# Mutating a nanobody against Clostridia DNA-binding protein A, one mutant at a time

The target is DNA-binding protein A from Clostridia, possibly just one domain of it.

Target sequence: MDEEYLPLAVYTVPEVAKILRIGRTKAYDLIKQGKIASIRVGRSIRIPRQALENFIKREGASNIGRIQTG

Starting nanobody (VHH), the first parent sequence: QVQLVETGGGSVQAGDSLTLSCAASERISSVKHEGWYRQVPGKEREPVAALRTKSGSPNYADSVEGRFTISRDNAKNTMYLRMSSLKPEDTAVYYCAAITRVGPGMYQMYWGQGTQVTVSS

Folding the sequences together gives this model.
Amino acid sequence: MDEEYLPLAVYTVPEVAKILRIGRTKAYDLIKQGKIASIRVGRSIRIPRQALENFIKREGASNIGRIQTG
Amino acid sequence: QVQLVETGGGSVQAGDSLTLSCAASERISSVKHEGWYRQVPGKEREPVAALRTKSGSPNYADSVEGRFTISRDNAKNTMYLRMSSLKPEDTAVYYCAAITRVGPGMYQMYWGQGTQVTVSS
């Protein structure tokens, strides 16, 4: 989380699921496992843009373009 | 539960200086990021200044660079924003924020309740 440092453009978990084209359950699993960094703000979960971009970069080295649920 | 309390807000004239303080209710050893945001009614909350926890390096919004200074007193567990050469456009509610690590890839943001700064021309 040492990014450009203050302006966090953030997503909700449903938005992350939509962007990644995966189910909400899978998106929550990724976040729960810490694979996509997340920030709890009160009772909400927000995902910084950089966290999502970093996840995509890591999975782009494997097979992110065809995200598999299994 | 960590609480952040801002103090030091108020009404001043253009050109004046003002120092905001942000005290944490308890020591936060896992803080990764801390800083100040501000919000003008009708606009989104915008970043003002931050300290990177690892390096301690400050970072500032372009609109306040050279006029504002962020710092931290670790002994008092207090972060400061020294605002000088204040302008009417600096009028806003100022919030302090801290982000702590609470698990692998999991973070918690804490906000203060905000303190009003009003700069008259």

Every structure and every binding call below comes from computation, not from an experiment. Residues are numbered sequentially along each chain, not by an antibody scheme.

## 1. I99→Y/M106→I

Both mutations are in the binder's CDR3. In the parent sequence, I99 packs against the target's I39, while M106 only grazes the target's I31 and S38.

I99→Y/M106→I is predicted to impair binding, and the expected drop is large. The parent sequence stays as it was.

The model finds no placement of this mutant it can trust, so there are no new contacts to read. Tyrosine is bulkier than isoleucine and carries a polar hydroxyl, which may suit the spot beside I39 poorly, but M106→I changed too and could share the blame.

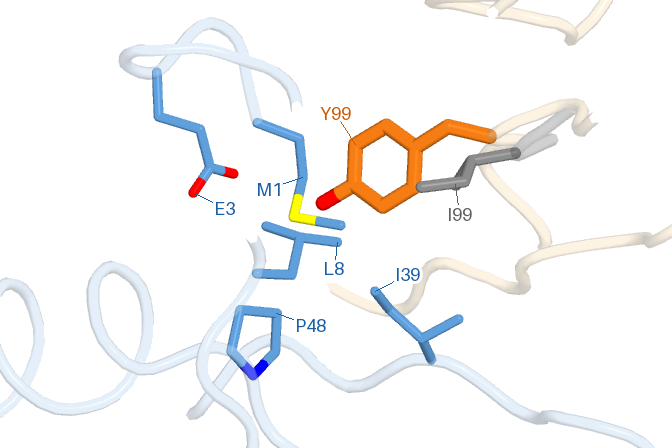
I99→Y laid onto the earlier design's pose, near the target's M1, E3, L8, I39 and P48 (old side chain gray, new one orange, target blue). In every panel, a dashed line is a polar contact in that particular model; only those that persist from model to model count as bonds in the text.

## 2. P104→Y/G105→N

These are neighbors in CDR3. P104 has slight contact with the target's G34. G105 has no side chain to offer, but its backbone hydrogen-bonds to the backbone of the target's S38.

With P104→Y/G105→N in place, the binder is predicted to outperform the parent sequence. Both mutations are carried forward.

Y104 now packs on G34. N105 keeps the backbone bond to S38, and its side chain adds a hydrogen bond to the backbone of G34 plus packing on G34 and A37. The binder's H33 loses its packing on the target's L6. The likely gain is that two larger side chains fill space around a glycine, one of them with a polar group to bond the exposed backbone. The pair was tested together, so the credit can't be split.

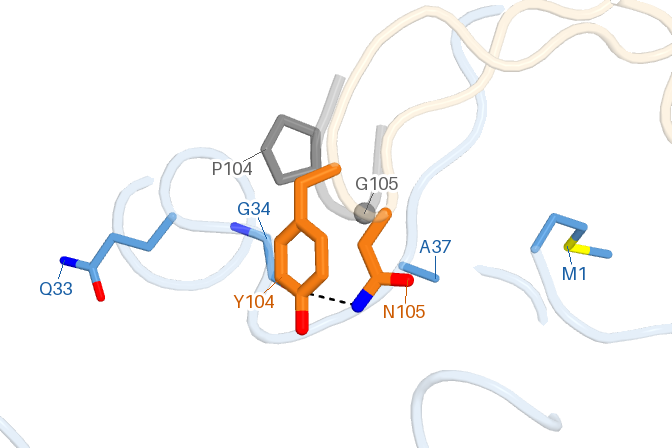
P104→Y and G105→N beside the target's M1, Q33, G34 and A37.

## 3. I99→F/Y104→N

Both sit in CDR3. I99 now packs on the target's P7, and Y104 on its G34.

With the parent sequence as the baseline, I99→F/Y104→N is predicted to lower affinity for the target by a wide margin. Neither mutation is kept.

Again no reliable pose comes out, so the contacts can't say why. Phenylalanine is nonpolar like isoleucine but larger and flat, so size may be the trouble at 99. Asparagine also gives up the aromatic ring at 104, and the two effects can't be separated here.

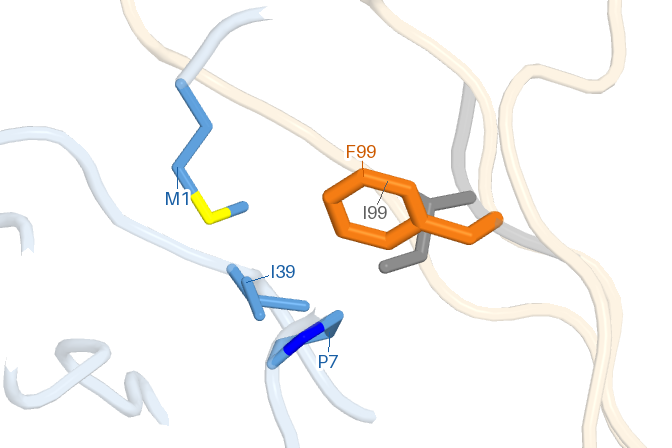
I99→F near the target's M1, P7 and I39.

## 4. L51→P/I99→Q

L51 is in CDR2 and has no lasting contact with the target. I99, in CDR3, still packs on the target's P7.

Scored the L51→P/I99→Q mutant; predicted verdict: strongly detrimental. The parent sequence stands.

The model can't place this one with confidence either. Glutamine is polar where isoleucine was greasy, a plausible mismatch next to a proline. Proline at 51 could also disturb the CDR2 backbone, so the loss can't be pinned on position 99 alone.

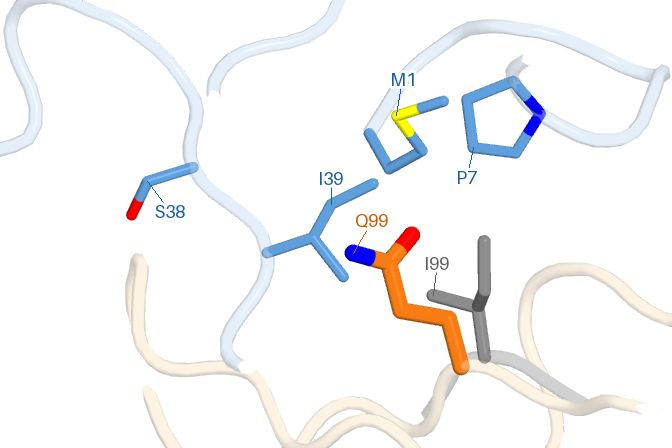
I99→Q laid onto the earlier design's pose, near the target's M1, P7, S38 and I39.

## 5. K32→R/H33→I/T53→I/P58→T

The first two mutations are in CDR1, the last two in CDR2. Only H33 has a steady contact in the parent sequence: its side chain hydrogen-bonds to the backbone of the target's E3.

After K32→R/H33→I/T53→I/P58→T, the predicted affinity for the target is higher. All four mutations are carried forward.

The direct contacts don't explain this well. I33 gives up the hydrogen bond and merely brushes the target's Y5, and the other three new residues touch nothing steadily. The gains show up elsewhere in the binder: Y37 packs on the target's P7, and W111 on its V41. Perhaps the set lets the nanobody settle better against these nonpolar residues, but no single mutation earns the credit.

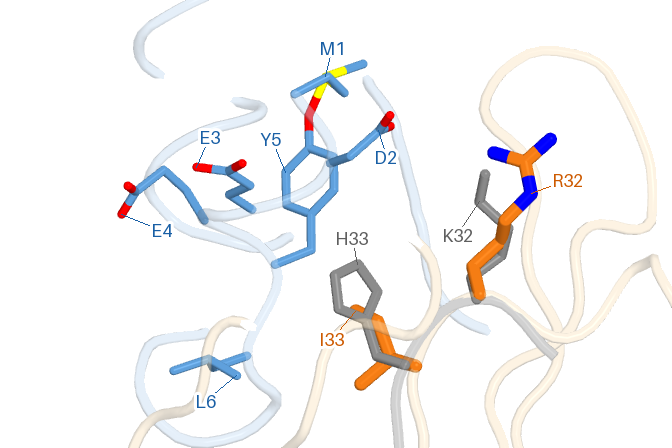
K32→R and H33→I near the target's M1, D2, E3, E4, Y5 and L6.

## 6. K54→S/Q108→E

K54 is in CDR2 and makes no steady contact. Q108, in CDR3, packs on the target's R40 and hydrogen-bonds to its backbone through the side chain.

K54→S/Q108→E is predicted to improve binding. Both mutations are carried forward.

E108 still packs on R40 but swaps the hydrogen bond for a salt bridge, and S54 hydrogen-bonds to the target's E4. The binder's Y104 also picks up packing on D2, while its Y37 and M109 both let go of P7. Charge is the simplest reading: a negative side chain now faces the target's arginine, and a positive one has become a small polar one. Which mutation matters more is not settled.

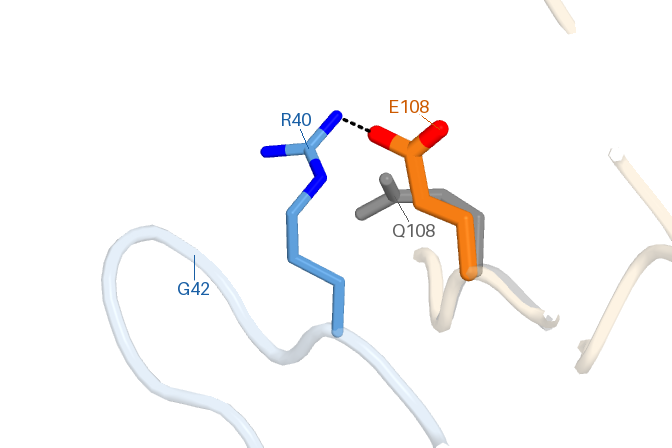
Q108→E beside the target's R40 and G42.

## 7. N105→D/E108→D

Both are CDR3 positions. The side chain of N105 hydrogen-bonds to the backbone of the target's G34 and packs on G34 and A37, and its backbone bonds to that of S38. E108 holds its salt bridge with the target's R40.

With N105→D/E108→D in place, the binder is predicted to underperform the parent sequence by a wide margin. Neither mutation is kept.

No dependable pose emerges. Aspartate at 105 trades a neutral amide for a negative charge, and at 108 it keeps the charge on a shorter side chain that may not reach R40 as well. Either could hurt.

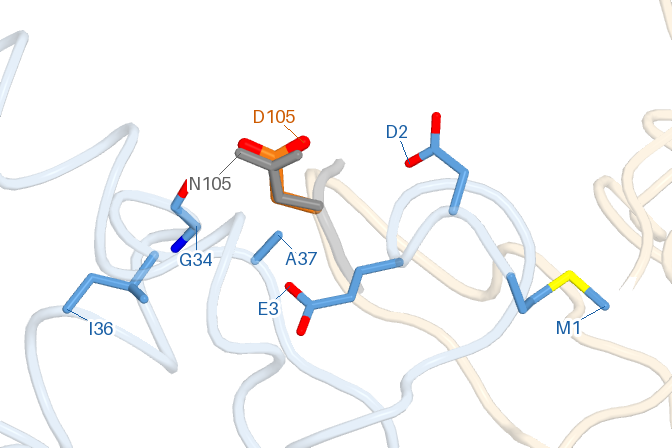
N105→D near the target's M1, D2, E3, G34, I36 and A37.

## 8. I28→L/S29→R

These CDR1 neighbors have no steady contact with the target.

With the parent sequence as the baseline, I28→L/S29→R is predicted to lower affinity for the target. The parent sequence stays.

The new residues don't touch the target either, so any effect is indirect. Elsewhere in the binder, Y104 loses D2 and M109 loses both I39 and V41. In return, Y37 and R52 hydrogen-bond to the backbones of the target's P7 and D2, and N59 packs on Y5. The contacts don't show why that trade should be a losing one.

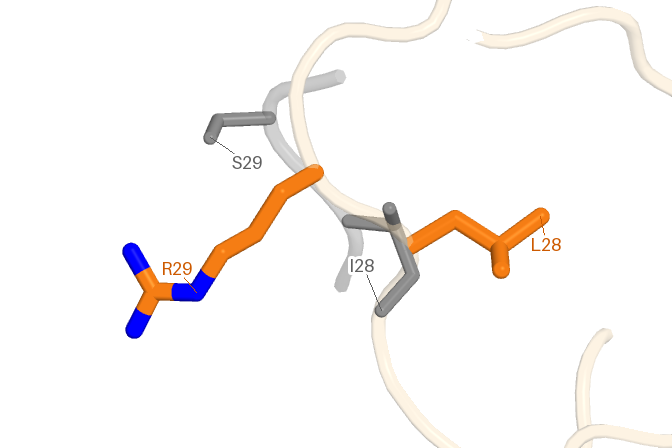
I28→L and S29→R, with the old binder laid onto the new pose; no target residue is close enough to be drawn.

## 9. R101→H/G103→S/Y104→N/M106→L

All four are in CDR3. R101 forms a salt bridge with the target's D2, G103 grazes D2, Y104 packs on D2 and G34, and M106 lightly touches I31, K32 and S38.

Scored the R101→H/G103→S/Y104→N/M106→L mutant; predicted verdict: strongly detrimental. None of the four is kept.

H101 and S103 have no steady contact, N104 only skims the target's Q33 and G34, and L106 still grazes I31 and S38. The binder's Y37 regains P7. The likely cost is the lost hold on D2, where a positive charge and an aromatic ring both disappear, though the blame is shared among four mutations.

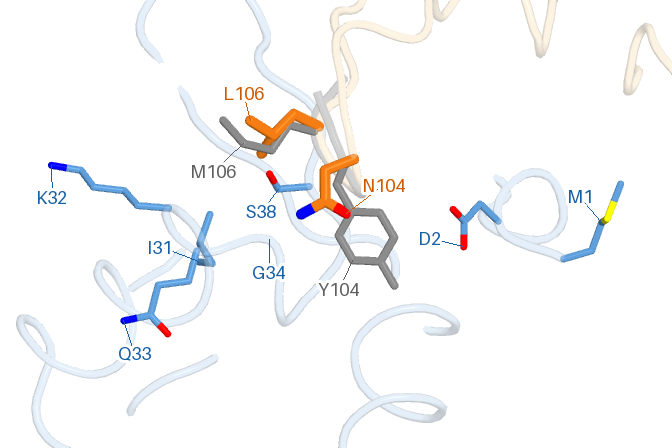
Y104→N and M106→L near the target's M1, D2, I31, K32, Q33, G34 and S38.

## 10. T100→V/V102→I

Both are in CDR3, and neither has a steady contact with the target.

After T100→V/V102→I, the predicted affinity for the target is about the same. The parent sequence is left unchanged.

I102 now grazes the target's R40, V100 still touches nothing, and the binder's Y37 hydrogen-bonds to the backbone of P7. These are modest changes in side chains that carry little of the interface, which fits a flat result.

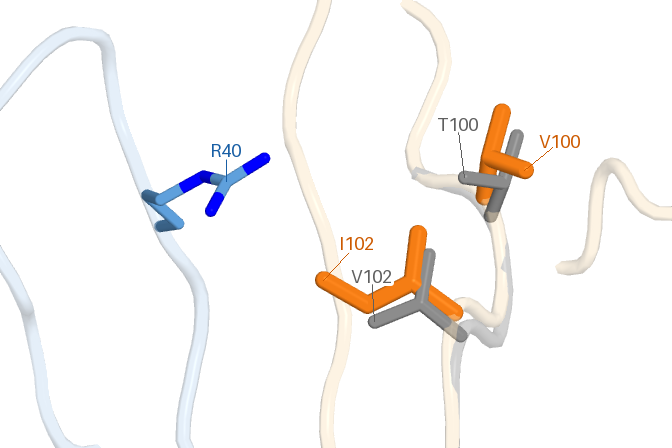
T100→V and V102→I near the target's R40.

## 11. I28→L/V31→P

Both are in CDR1 and away from the target.

I28→L/V31→P is predicted to impair binding. The parent sequence stays.

The new residues make no contact, but three packing contacts vanish elsewhere in the binder: Y104 on D2, M109 on I39 and W111 on V41. Proline restricts the backbone, so it may reshape CDR1 and disturb the fit from a distance. I28→L was also part of mutant 8, and neither test isolates it.

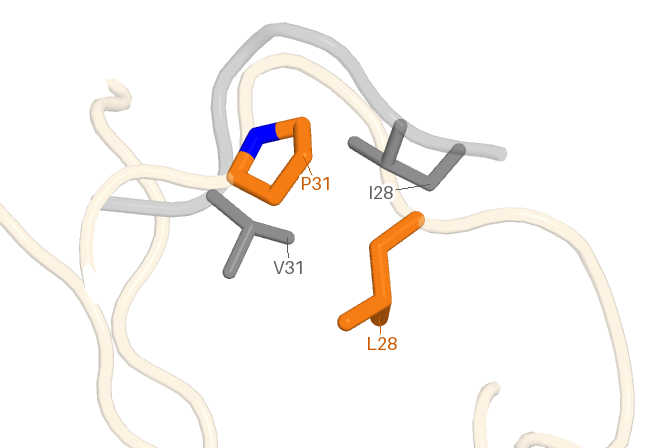
I28→L and V31→P; no target residue is close enough to be drawn.

## 12. R32→H/Y107→F

R32, in CDR1, now packs on the target's E4 and forms a salt bridge with it. Y107, in CDR3, packs on I39, and its backbone bonds to those of S38 and R40.

With R32→H/Y107→F in place, the binder is predicted to underperform the parent sequence. Neither mutation is kept.

H32 barely reaches the target's E3, so the salt bridge is gone. F107 keeps the backbone bonds and I39, and even adds M1. That makes the lost charge pairing at 32 the likelier cause, although Y104 and M109 also lose contacts with D2 and I39.

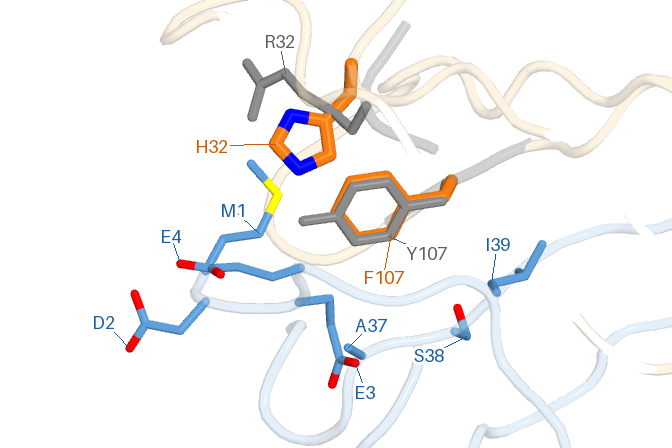
R32→H and Y107→F near the target's M1, D2, E3, E4, A37, S38 and I39.

## 13. L51→V/G103→D/Y104→E/M106→H

L51 is in CDR2 and the rest are in CDR3. L51 grazes the target's L6, G103 grazes D2, Y104 packs on D2 and G34, and M106 skims I31, K32 and S38.

With the parent sequence as the baseline, L51→V/G103→D/Y104→E/M106→H is predicted to lower affinity for the target. All four are dropped.

H106 gains hydrogen bonds to the backbones of I31 and K32, but V51, D103 and E104 have no steady contact. Two new negative charges near the target's acidic D2 probably repel it, which the gain at 106 doesn't offset.

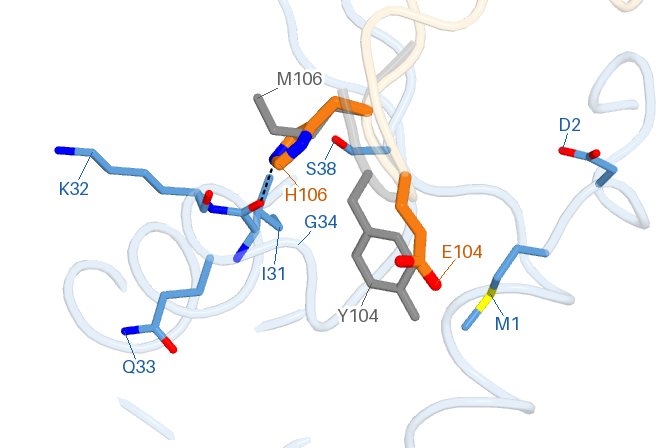
Y104→E and M106→H near the target's M1, D2, I31, K32, Q33, G34 and S38.

## 14. I99→E/Y107→R

Both are in CDR3. I99 packs on the target's P7 and I39. Y107 also packs on I39 and bonds backbone to backbone with S38 and R40.

Scored the I99→E/Y107→R mutant; predicted verdict: strongly detrimental. The parent sequence stays.

The model offers no trustworthy pose. Both mutations put a charge where the parent sequence packs on nonpolar I39, a likely mismatch, but they can't be told apart.

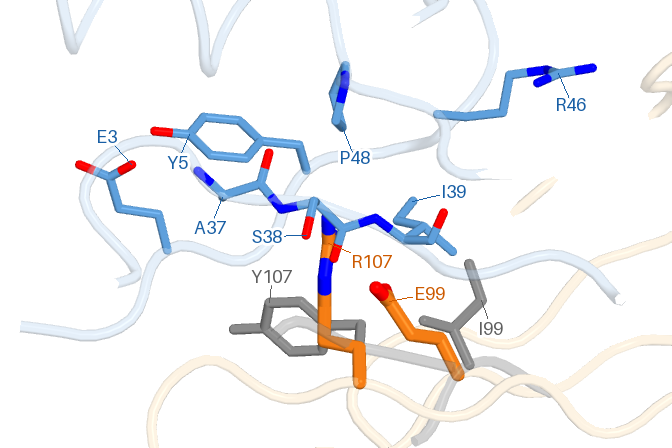
I99→E and Y107→R laid onto the earlier design's pose, near the target's E3, Y5, A37, S38, I39, R46 and P48.

## 15. T58→A/Y104→F

T58, in CDR2, grazes the target's L6. Y104, in CDR3, packs on D2 and G34.

After T58→A/Y104→F, the predicted affinity for the target is lower. Neither mutation is kept.

A58 touches nothing steadily, and F104 drops D2 and only brushes G34. Phenylalanine keeps the ring and loses just the hydroxyl, so that polar group may help hold tyrosine in place here. The small loss at 58 could contribute.

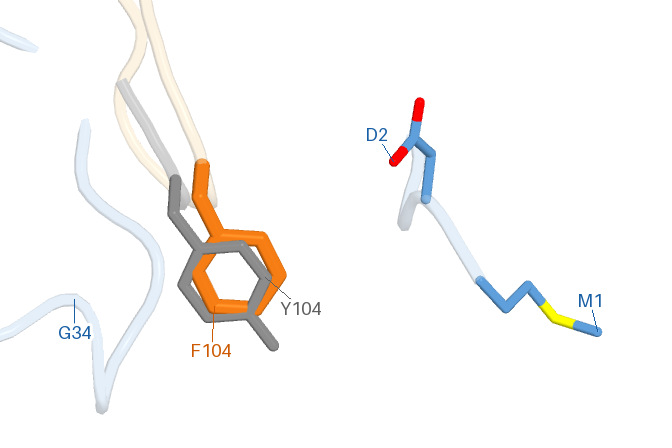
Y104→F near the target's M1, D2 and G34.

## 16. R32→S/L51→S/S54→F/Y104→F

R32 is in CDR1, L51 and S54 in CDR2, and Y104 in CDR3. R32 has its salt bridge with the target's E4, S54 hydrogen-bonds to E4, L51 grazes L6, and Y104 packs on D2 and G34.

R32→S/L51→S/S54→F/Y104→F is predicted to impair binding, and by a large margin. The parent sequence stays.

The whole pose shifts. S32 and S51 lose touch with the target, F104 keeps only G34, and F54 packs on A37, P48, Q50 and A51 instead of bonding to E4. Losing both polar partners of E4 is a likely part of the cost, but with four mutations and a moved binder, no single cause stands out.

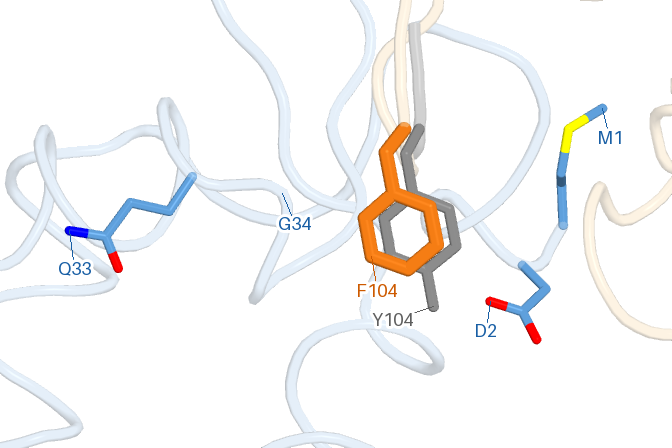
Y104→F near the target's M1, D2, Q33 and G34.

## 17. R32→K/N105→V

R32, in CDR1, pairs with the target's E4. N105, in CDR3, bonds to the backbone of G34 through its side chain, packs on G34 and A37, and bonds backbone to backbone with S38.

With R32→K/N105→V in place, the binder is predicted to fall far short of the parent sequence. Neither mutation is kept.

K32 keeps the positive charge but has no steady contact. V105 keeps the packing and the backbone bond, but as a nonpolar side chain it can't make the hydrogen bond to G34. Both losses are plausible causes.

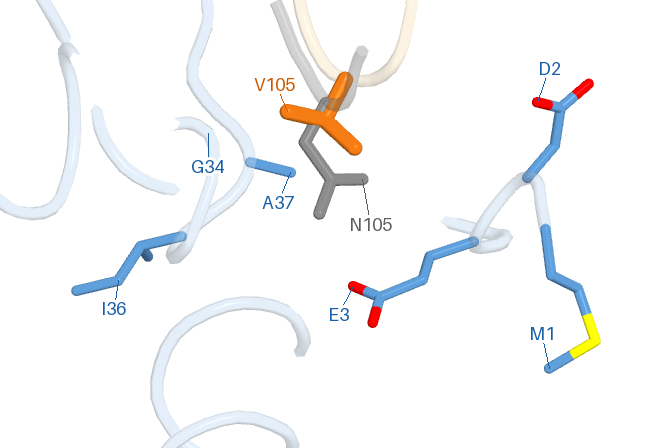
N105→V near the target's M1, D2, E3, G34, I36 and A37.

## The best design and what this target wants

The best design is mutant 6, which carries all eight mutations from mutants 2, 5 and 6. It is predicted to bind far better than the starting nanobody, with moderate confidence in the modelled interface.

Final sequence: QVQLVETGGGSVQAGDSLTLSCAASERISSVRIEGWYRQVPGKEREPVAALRISSGSTNYADSVEGRFTISRDNAKNTMYLRMSSLKPEDTAVYYCAAITRVGYNMYEMYWGQGTQVTVSS

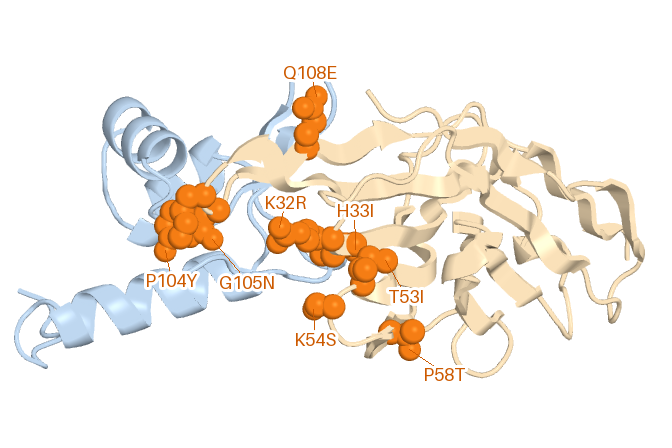
The whole final complex, target pale blue and binder pale orange, with the side chains that differ from the start shown as orange spheres.

The predictions favor a binder that matches three features of this target. The first is its acidic start, D2 to E4. R32 and R101 form salt bridges there and S54 adds a hydrogen bond; every mutant that changed either arginine after these contacts formed was predicted to do worse, even with lysine at 32. Avoid adding negative charge nearby.

The second is the nonpolar surface around P7 and I39. Position 99 seems to want isoleucine: tyrosine, phenylalanine, glutamine and glutamate all came with large predicted losses, though always alongside another mutation. I33 and M109 also pack on nonpolar residues in this region.

The third is the stretch from G34 to R40. Y104 packs on G34, and asparagine, glutamate and phenylalanine there all sat in losing mutants. N105 suits the same glycine by pairing size with a hydrogen-bonding side chain; aspartate and valine both appeared in mutants predicted to fall far behind. At 108, glutamate pairs with R40, and shortening it to aspartate is best avoided. Y107 and M109 add backbone bonds along this strand, so keep that part of CDR3 undisturbed.

Most of these mutations were tested in groups, so treat each position as a strong hint, not a proven rule.